# Designing a minibinder against a sponge death domain-containing protein

The target was a death domain-containing protein from Amphimedon queenslandica.

Target sequence: MATSPSSFIYVCNKEISEKDFYAVYDRIKPLAAGWKQIAISWHLELDTINRIEADCHGDTIACLQKVIEYWLKKNYDYESYGIPCWRRVCVAVKEGGGDPALADEIACEHPLPATVGVYNEGMSPGLS

Starting binder sequence: QSLLEEVLHVLAQMPEEERKEALKEIRKDPGSEPSKKFFRKIESNFLSEDQKIVAKIIKKIAQ

Predicted complex (target, then binder):
């Protein structure tokens, strides 16, 4: 079978928010040592990353928690780099965290909805 | 090609009018700020190692 090797384009792309903080944290907390690379993958600004590092005093768990918080609050250029969603969690876990196996596990947990992907802005169900 | 199909899949996930407007802007001026935002928005779905190729694919689709 030809595979789509490393993309996560079939992972859910619906926006997540601060209410999803614990769900995201629970899955990625093993990657706390790589919190800075996760922040970079999520396009947090350098000034934000430096502030988190200074405020947390090297506590990588606290740093990761702040990174997730800033990201879910959309405190970055989300219009250019995309909204927070599980697809982007998977990308960051693989690229920032260096853990492709964990990224694949998360991807399986958050599939793109098959029927809801057809959002037709001009059509009502049951017409035609 | 697998990556082409993946880009087409990502583009198909967005509303048709938004997609058409963005591709039209890329065809007109790929260096404009709206075009650059669109490239980054689509590229964020892909790993960084693939993003230059994704950008090339988007430009070809816009032609």
């Amino acid at each position: 079978m030809a595979t789509s090797p490393s993309s996560f384009i079939y992972v859910c792309n619906k926006e997540i928010s601060e209410k999803d903080f614990y769900a995201v944290y629970d899955r990625i907390k093993p990657l706390a040592a790589g919190w800075k690379q996760i922040a970079i993958s999520w396009h947090l600004e350098l000034d934000t990353i430096n502030r988190i590092e200074a405020d947390c005093h090297g506590d990588t768990i606290a740093c990761l928690q702040k990174v997730i918080e800033y990201w879910l609050k959309k405190n970055y250029d989300y219009e250019s780099y995309g909204i927070p969603c599980w697809r982007r969690v998977c990308v960051a876990v693989k690229e920032g965290g260096g853990d492709p196996a964990l990224a694949d596990e998360i991807a399986c947990e958050h599939p793109l909805p098959a029927t809801v992907g057809v959002y037709n802005e001009g059509m009502s169900p049951g017409l035609s | 090609q697998s990556l082409l199909e993946e880009v087409l899949h990502v583009l198909a996930q967005m509303p048709e009018e938004e997609r058409k407007e963005a591709l039209k802007e890329i065809r007109k001026d790929p260096g404009s700020e709206p075009s650059k935002k669109f490239f980054r928005k689509i590229e964020s779905n892909f790993l960084s190692e693939d993003q230059k190729i994704v950008a090339k694919i988007i430009k070809k689709i816009a032609q």

Every structure and binding effect described here was predicted by computation rather than measured.

## Round 1: Leu47 to Glu

With binder Leu47 changed to Glu, the predicted affinity fell. From the loop before helix 4, the leucine had rested against target Ser6, Lys94 and Glu95. The variant could not be placed reliably on the target, leaving no new contacts to interpret. The starting design remained the running best.

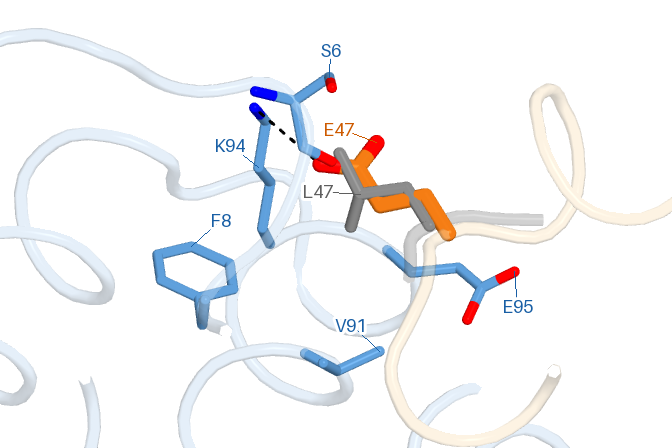
Binder Leu47 (gray) to Glu (orange), with target residues including Ser6, Lys94 and Glu95 in blue. The close-ups each come from a single predicted structure, whose polar contacts are dashed; a bond that most other predictions lack is treated as absent in the text.

## Round 2: Ser44 to Ala

Changing binder Ser44 to Ala seemed not to matter for predicted binding. This helix 3 serine lay against target Tyr81 and hydrogen-bonded to its backbone. Alanine kept the packing without the bond, suggesting that the hydroxyl contributed little here. The serine stayed.

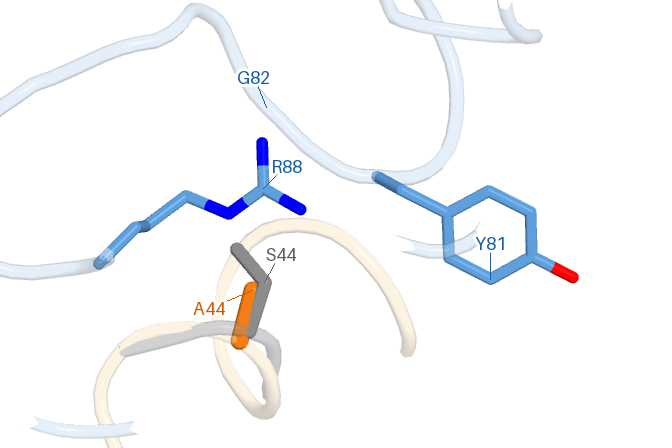
Binder Ser44 to Ala, with target Tyr81, Gly82 and Arg88.

## Round 3: Leu47 to Ile

The computed outcome of changing binder Leu47 to Ile was a loss of binding. Isoleucine still touched target Lys94 but no longer Ser6 or Glu95, perhaps because a side chain branching nearer the backbone fitted less well. A hydrogen bond appeared between binder Gln1 and target Tyr10, but the change was discarded.

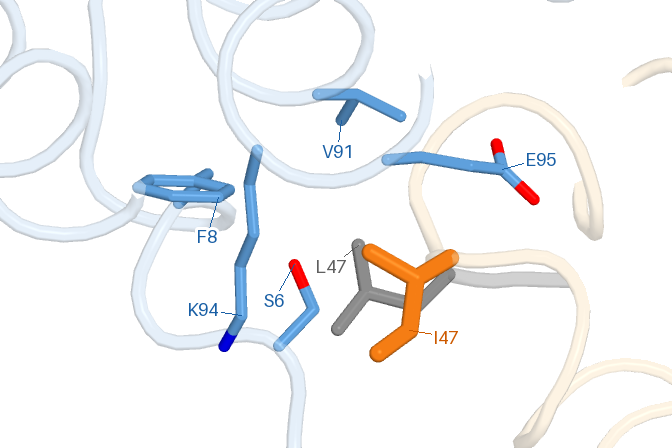
Binder Leu47 to Ile, with target Ser6, Lys94 and Glu95.

## Round 4: His9 to Ile

The variant with binder His9 changed to Ile was predicted to bind better. Both side chains reached from helix 1 to target Ile9 and Tyr10, and this largely nonpolar patch probably suited a hydrocarbon better than a polar ring. Although binder Leu47 lost its contact with target Glu95, the variant became the running best.

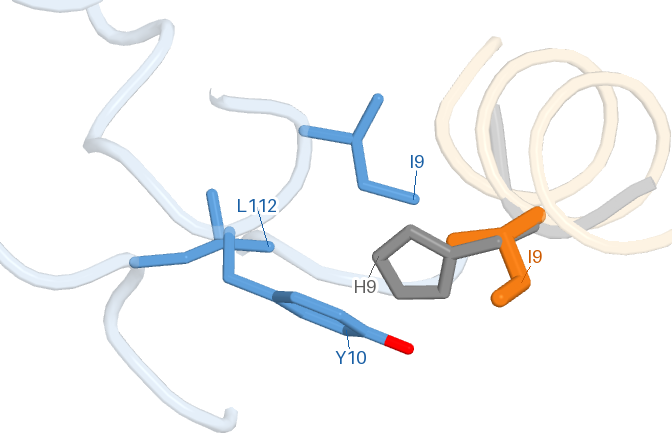
Binder His9 to Ile, with target Ile9, Tyr10 and Leu112.

## Round 5: Pro34 to Lys

As for Pro34 to Lys, the binder was expected to hold the target much as the running best did. Neither residue at this helix 3 position made a lasting target contact. Binder Phe46 lost touch with target Ser7 at no evident cost, and the change was not kept.

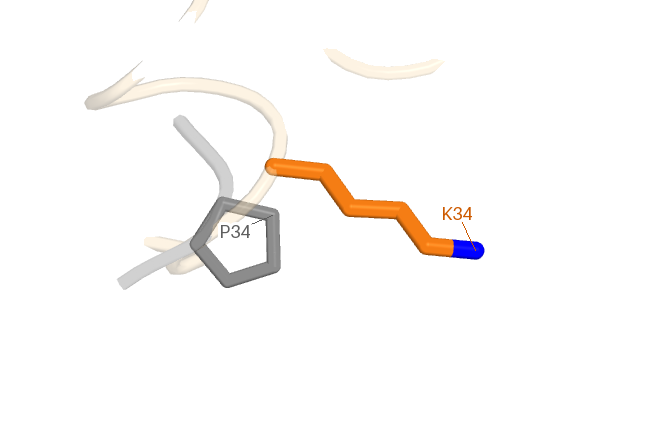
Binder Pro34 to Lys, with no target residue near enough to draw.

## Round 6: Leu47 to Glu

With Leu47 changed to Glu in the binder now carrying Ile9, the modelled affinity dropped. Glutamate preserved the packing against target Lys94 and added a salt bridge to it, but the bridge from binder Lys37 to target Glu79 disappeared. That loss may have outweighed the local gain. The leucine stayed.

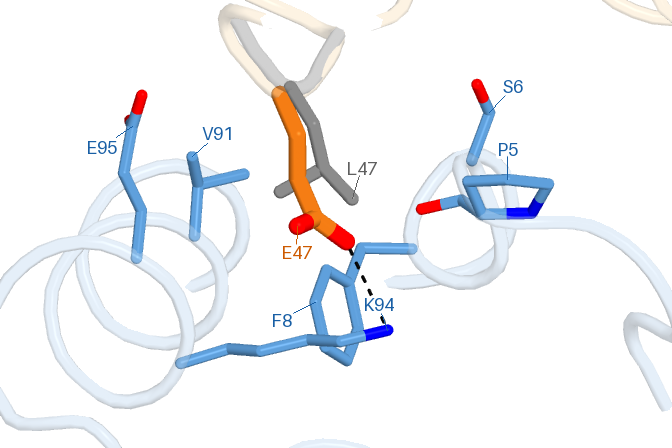
Binder Leu47 to Glu, with target Pro5, Ser6, Lys94 and Glu95.

## Round 7: Glu5 to Gln

Changing binder Glu5 to Gln appeared to leave predicted binding about where it was. It removed a negative charge from helix 1, but neither side chain engaged the target consistently. The running best stood.

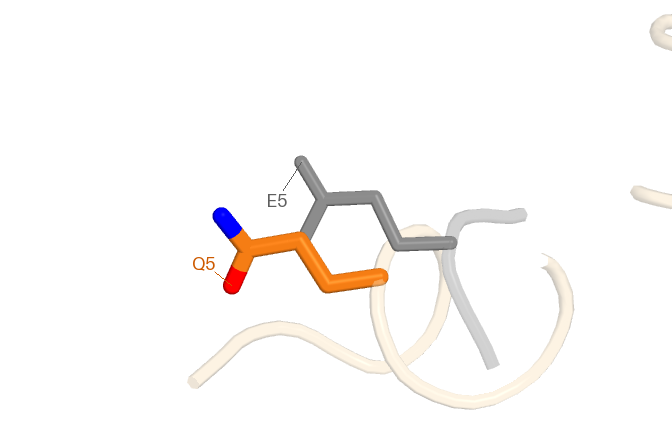
Binder Glu5 to Gln, with no target residue within drawing range.

## Round 8: Lys56 to Glu

The outcome of changing binder Lys56 to Glu was no appreciable difference in computed binding. This helix 4 position had no persistent target partner before or after, which probably explained why even a charge reversal was tolerated. The change was set aside.

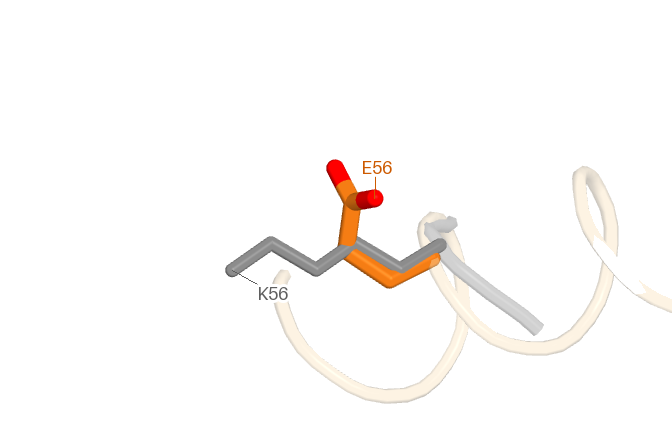
Binder Lys56 to Glu, with no target residue close enough to show.

## Round 9: Leu47 to Glu and Asp50 to Tyr

The binder combining Leu47 to Glu with Asp50 to Tyr was predicted to bind about as well as the running best. Glu47 again formed a salt bridge with target Lys94. In helix 4, Tyr50 settled against target Pro5, whereas aspartate had lacked a stable contact. Binder Phe46 parted from target Ser7.

Since Glu47 alone had been unfavorable on the same running best in round 6, the tyrosine seemed to offset its cost, plausibly by laying an aromatic ring against the proline. The pair was not adopted in this round.

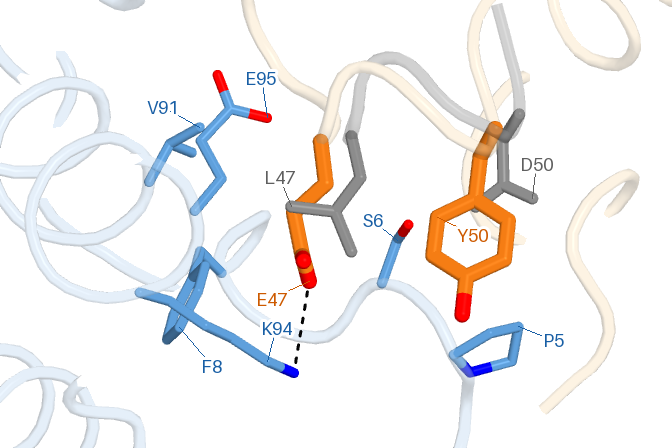
Binder Leu47 to Glu and Asp50 to Tyr, with target Pro5, Ser6, Lys94 and Glu95.

## Round 10: Asn45 to Glu

In the case of Asn45 to Glu, the binder was modelled as holding the target more loosely. The helix 3 asparagine had both hydrogen-bonded to target Arg87 and nestled against it, whereas glutamate offered only a salt bridge. The close fit of a neutral amide was apparently worth more than an opposite charge, and Asn45 was retained.

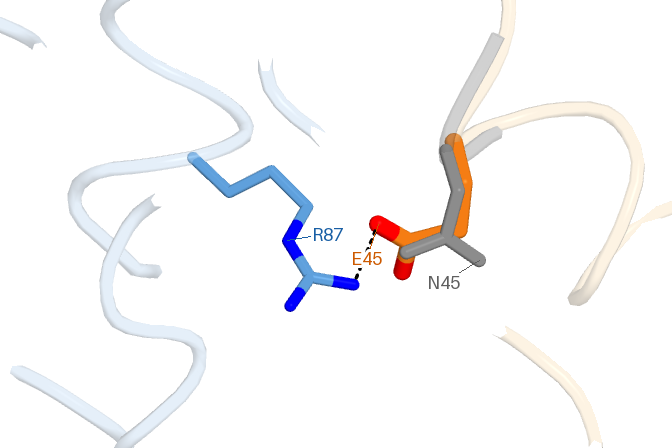
Binder Asn45 to Glu, with target Arg87.

## Round 11: Asp29 to Asn, Asp50 to Tyr and Gln51 to Ala

With the binder changes Asp29 to Asn, Asp50 to Tyr and Gln51 to Ala, the predicted affinity rose. Tyr50 gained a contact with target Ser6, while position 29, in a loop, and position 51, in helix 4, still had no regular target partner.

Elsewhere, binder Glu6 gained a hydrogen bond to target Ser4, and the backbones of binder Leu47 and target Ser6 became hydrogen-bonded. Binder Phe46 exchanged target Ile9 for Ser6. A closer hold on the target's N-terminal loop may have explained the gain, though no single change could be credited. All three entered the running best.

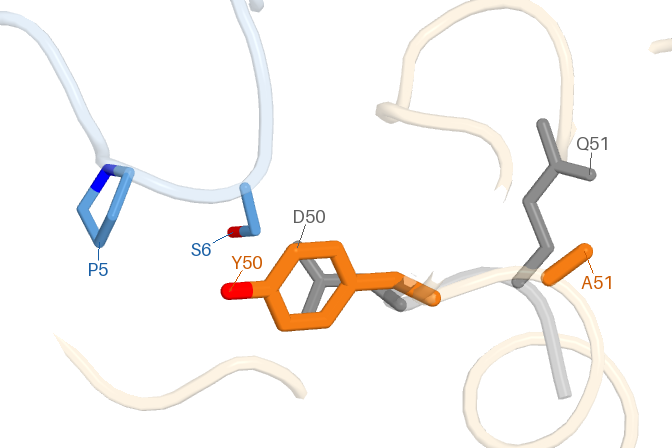
Binder Asp50 to Tyr and Gln51 to Ala, with target Pro5 and Ser6.

## Round 12: Glu17 to Lys

Changing binder Glu17 to Lys seemed to have little bearing on modelled binding. Neither residue at this helix 2 site stayed in touch with the target. Binder Phe46 gave up its contact with target Ser6 without apparent penalty, and the change was dropped.

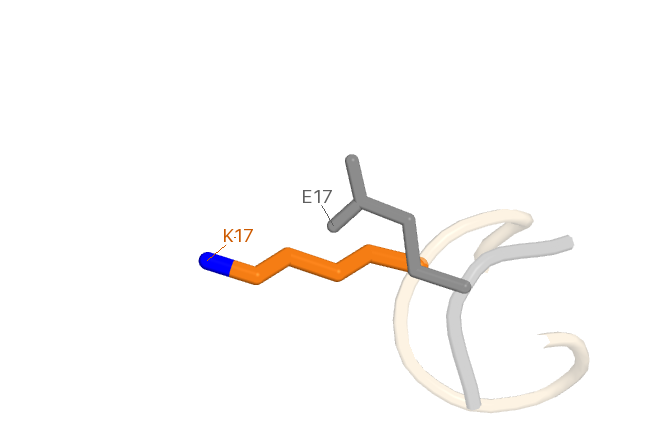
Binder Glu17 to Lys, with no target residue near enough to appear.

## Round 13: Gln13 to Tyr and Leu47 to Tyr

The predicted outcome of changing binder Gln13 to Tyr and Leu47 to Tyr was a large loss of binding. Gln13, in helix 1, had hydrogen-bonded to target Arg87 and the backbone of target Ile9. Leu47 had contacted target Ser6, Lys94 and Glu95.

The variant had no dependable bound arrangement and was rejected. Bulky rings may have crowded either site, but their effects could not be separated.

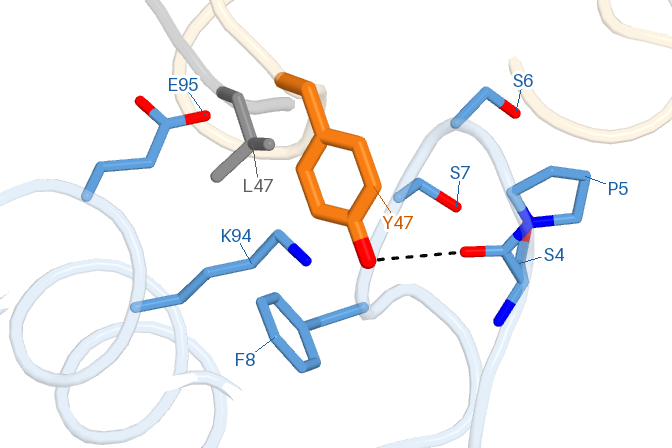
Binder Leu47 to Tyr, with target residues including Ser6, Lys94 and Glu95.

## Round 14: Val10 to Leu and Leu47 to Asp

The binder carrying Val10 to Leu and Leu47 to Asp was predicted to bind far worse. Val10, in helix 1, had sat against target Ile9, and leucine added bulk there. Aspartate put a short, charged side chain where Leu47 had met target Ser6, Lys94 and Glu95. Either could have been disruptive, but the modelled complex was too uncertain to tell. Neither was kept.

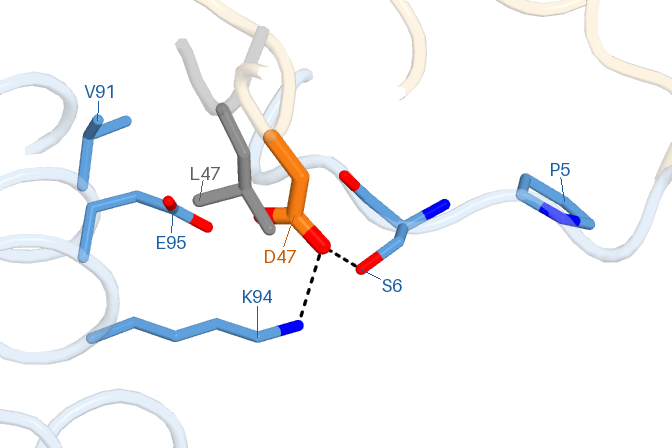
Binder Leu47 to Asp, with target Ser6, Val91, Lys94 and Glu95.

## Round 15: Leu47 to Glu

As for Leu47 to Glu on the running best from round 11, the binder was expected to hold the target more tightly. Glutamate lay along target Lys94 and formed a salt bridge with it, giving up leucine's contacts with Ser6 and Glu95. Binder Phe46 moved from target Ser6 and Ser7 back to target Ile9, and binder Glu6 lost a hydrogen bond to target Ser6.

The same salt bridge had formed in rounds 6 and 9, so it could not explain the gain alone. The value of Glu47 apparently depended on the surrounding binder, which now included Asn29, Tyr50 and Ala51. The change was carried forward.

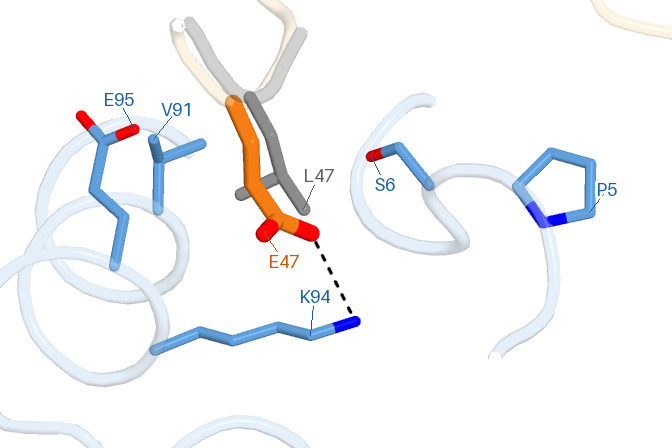
Binder Leu47 to Glu, with target Pro5, Ser6, Val91, Lys94 and Glu95.

## Round 16: Phe39 to Met and Arg40 to Leu

With binder Phe39 changed to Met and Arg40 to Leu, both in helix 3, the computed affinity increased. Leu40 lost arginine's hydrogen bond to target Ser80 but still fitted against Ser80 and Tyr81. Position 39 had no sustained target contact in either form.

Leucine may have covered this patch without the cost of partly burying a charge, or methionine may have adjusted the binder's own packing. Neither was tested alone, and both joined the running best.

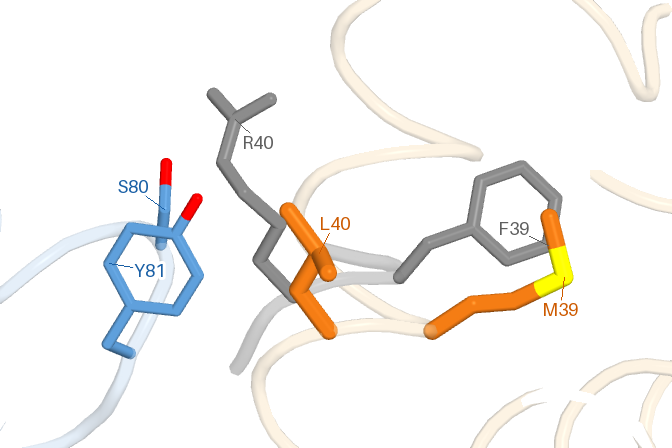
Binder Arg40 to Leu and Phe39 to Met, with target Ser80 and Tyr81.

## Round 17: Ser44 to Ala and Glu47 to Pro

Changing binder Ser44 to Ala and Glu47 to Pro seemed to hurt predicted binding severely. Position 44 stayed against target Tyr81 but lost its hydrogen bonds to Tyr81 and Arg88. Proline forfeited the salt bridge and only grazed target Pro5, Ser6, Val91, Lys94 and Glu95. The binder shifted on the target, and its Gln1 gained a hydrogen bond to target Tyr10.

Proline, which restricts the backbone, was the likelier cause because Ala44 had been tolerated in round 2, although in a different sequence. Both changes were discarded.

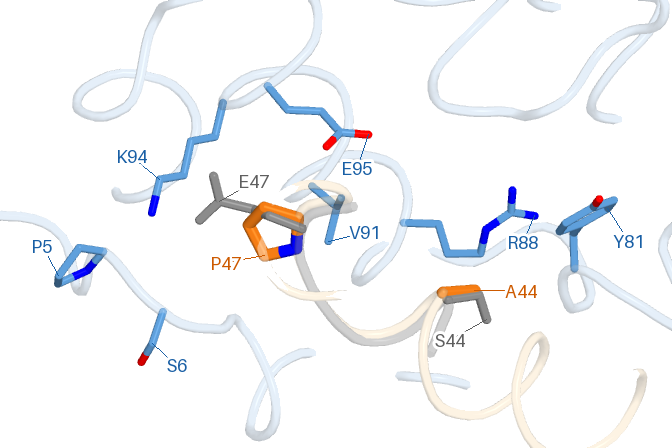
Binder Glu47 to Pro and Ser44 to Ala, with target Tyr81, Arg88, Lys94 and Glu95.

## The final design

The best design overall came from round 16. It carried His9 to Ile, Asp29 to Asn, Phe39 to Met, Arg40 to Leu, Leu47 to Glu, Asp50 to Tyr and Gln51 to Ala. It was predicted to bind far better than the starting design, with a confidently modelled interface.

Final binder sequence: QSLLEEVLIVLAQMPEEERKEALKEIRKNPGSEPSKKFMLKIESNFESEYAKIVAKIIKKIAQ

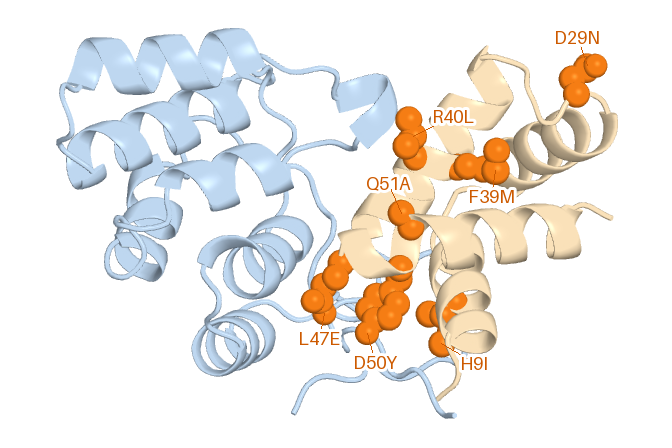
The final complex, with the target in pale blue, the binder in pale orange and the side chains that differ from the start as orange spheres.

## What this target wants from a binder

The predictions favored nonpolar cover for two patches. Binder Ile9 lay against target Ile9 and Tyr10, with binder Glu6, Val10 and Phe46 also meeting that target isoleucine. Binder Leu40, introduced alongside Met39, covered target Ser80 and Tyr81.

Polar contacts completed the favored interface. The neutral amides of binder Gln13 and Asn45 held target Arg87, binder Lys37 paired with target Glu79, and binder Ser48 hydrogen-bonded to target Glu95. The backbone of binder Lys41 bonded to that of target Ser80, while a small residue at binder position 44 sat against target Tyr81.

At binder position 47, the predictions preferred leucine at first, and glutamate facing target Lys94 once Asn29, Ala51 and the aromatic Tyr50, beside target Pro5, were present. They argued against Ile47 and Glu45, and strongly against the binder combinations Tyr13 with Tyr47, Leu10 with Asp47, and Ala44 with Pro47. Altering charge away from the interface, at binder positions 5, 17, 34 or 56, brought no predicted benefit.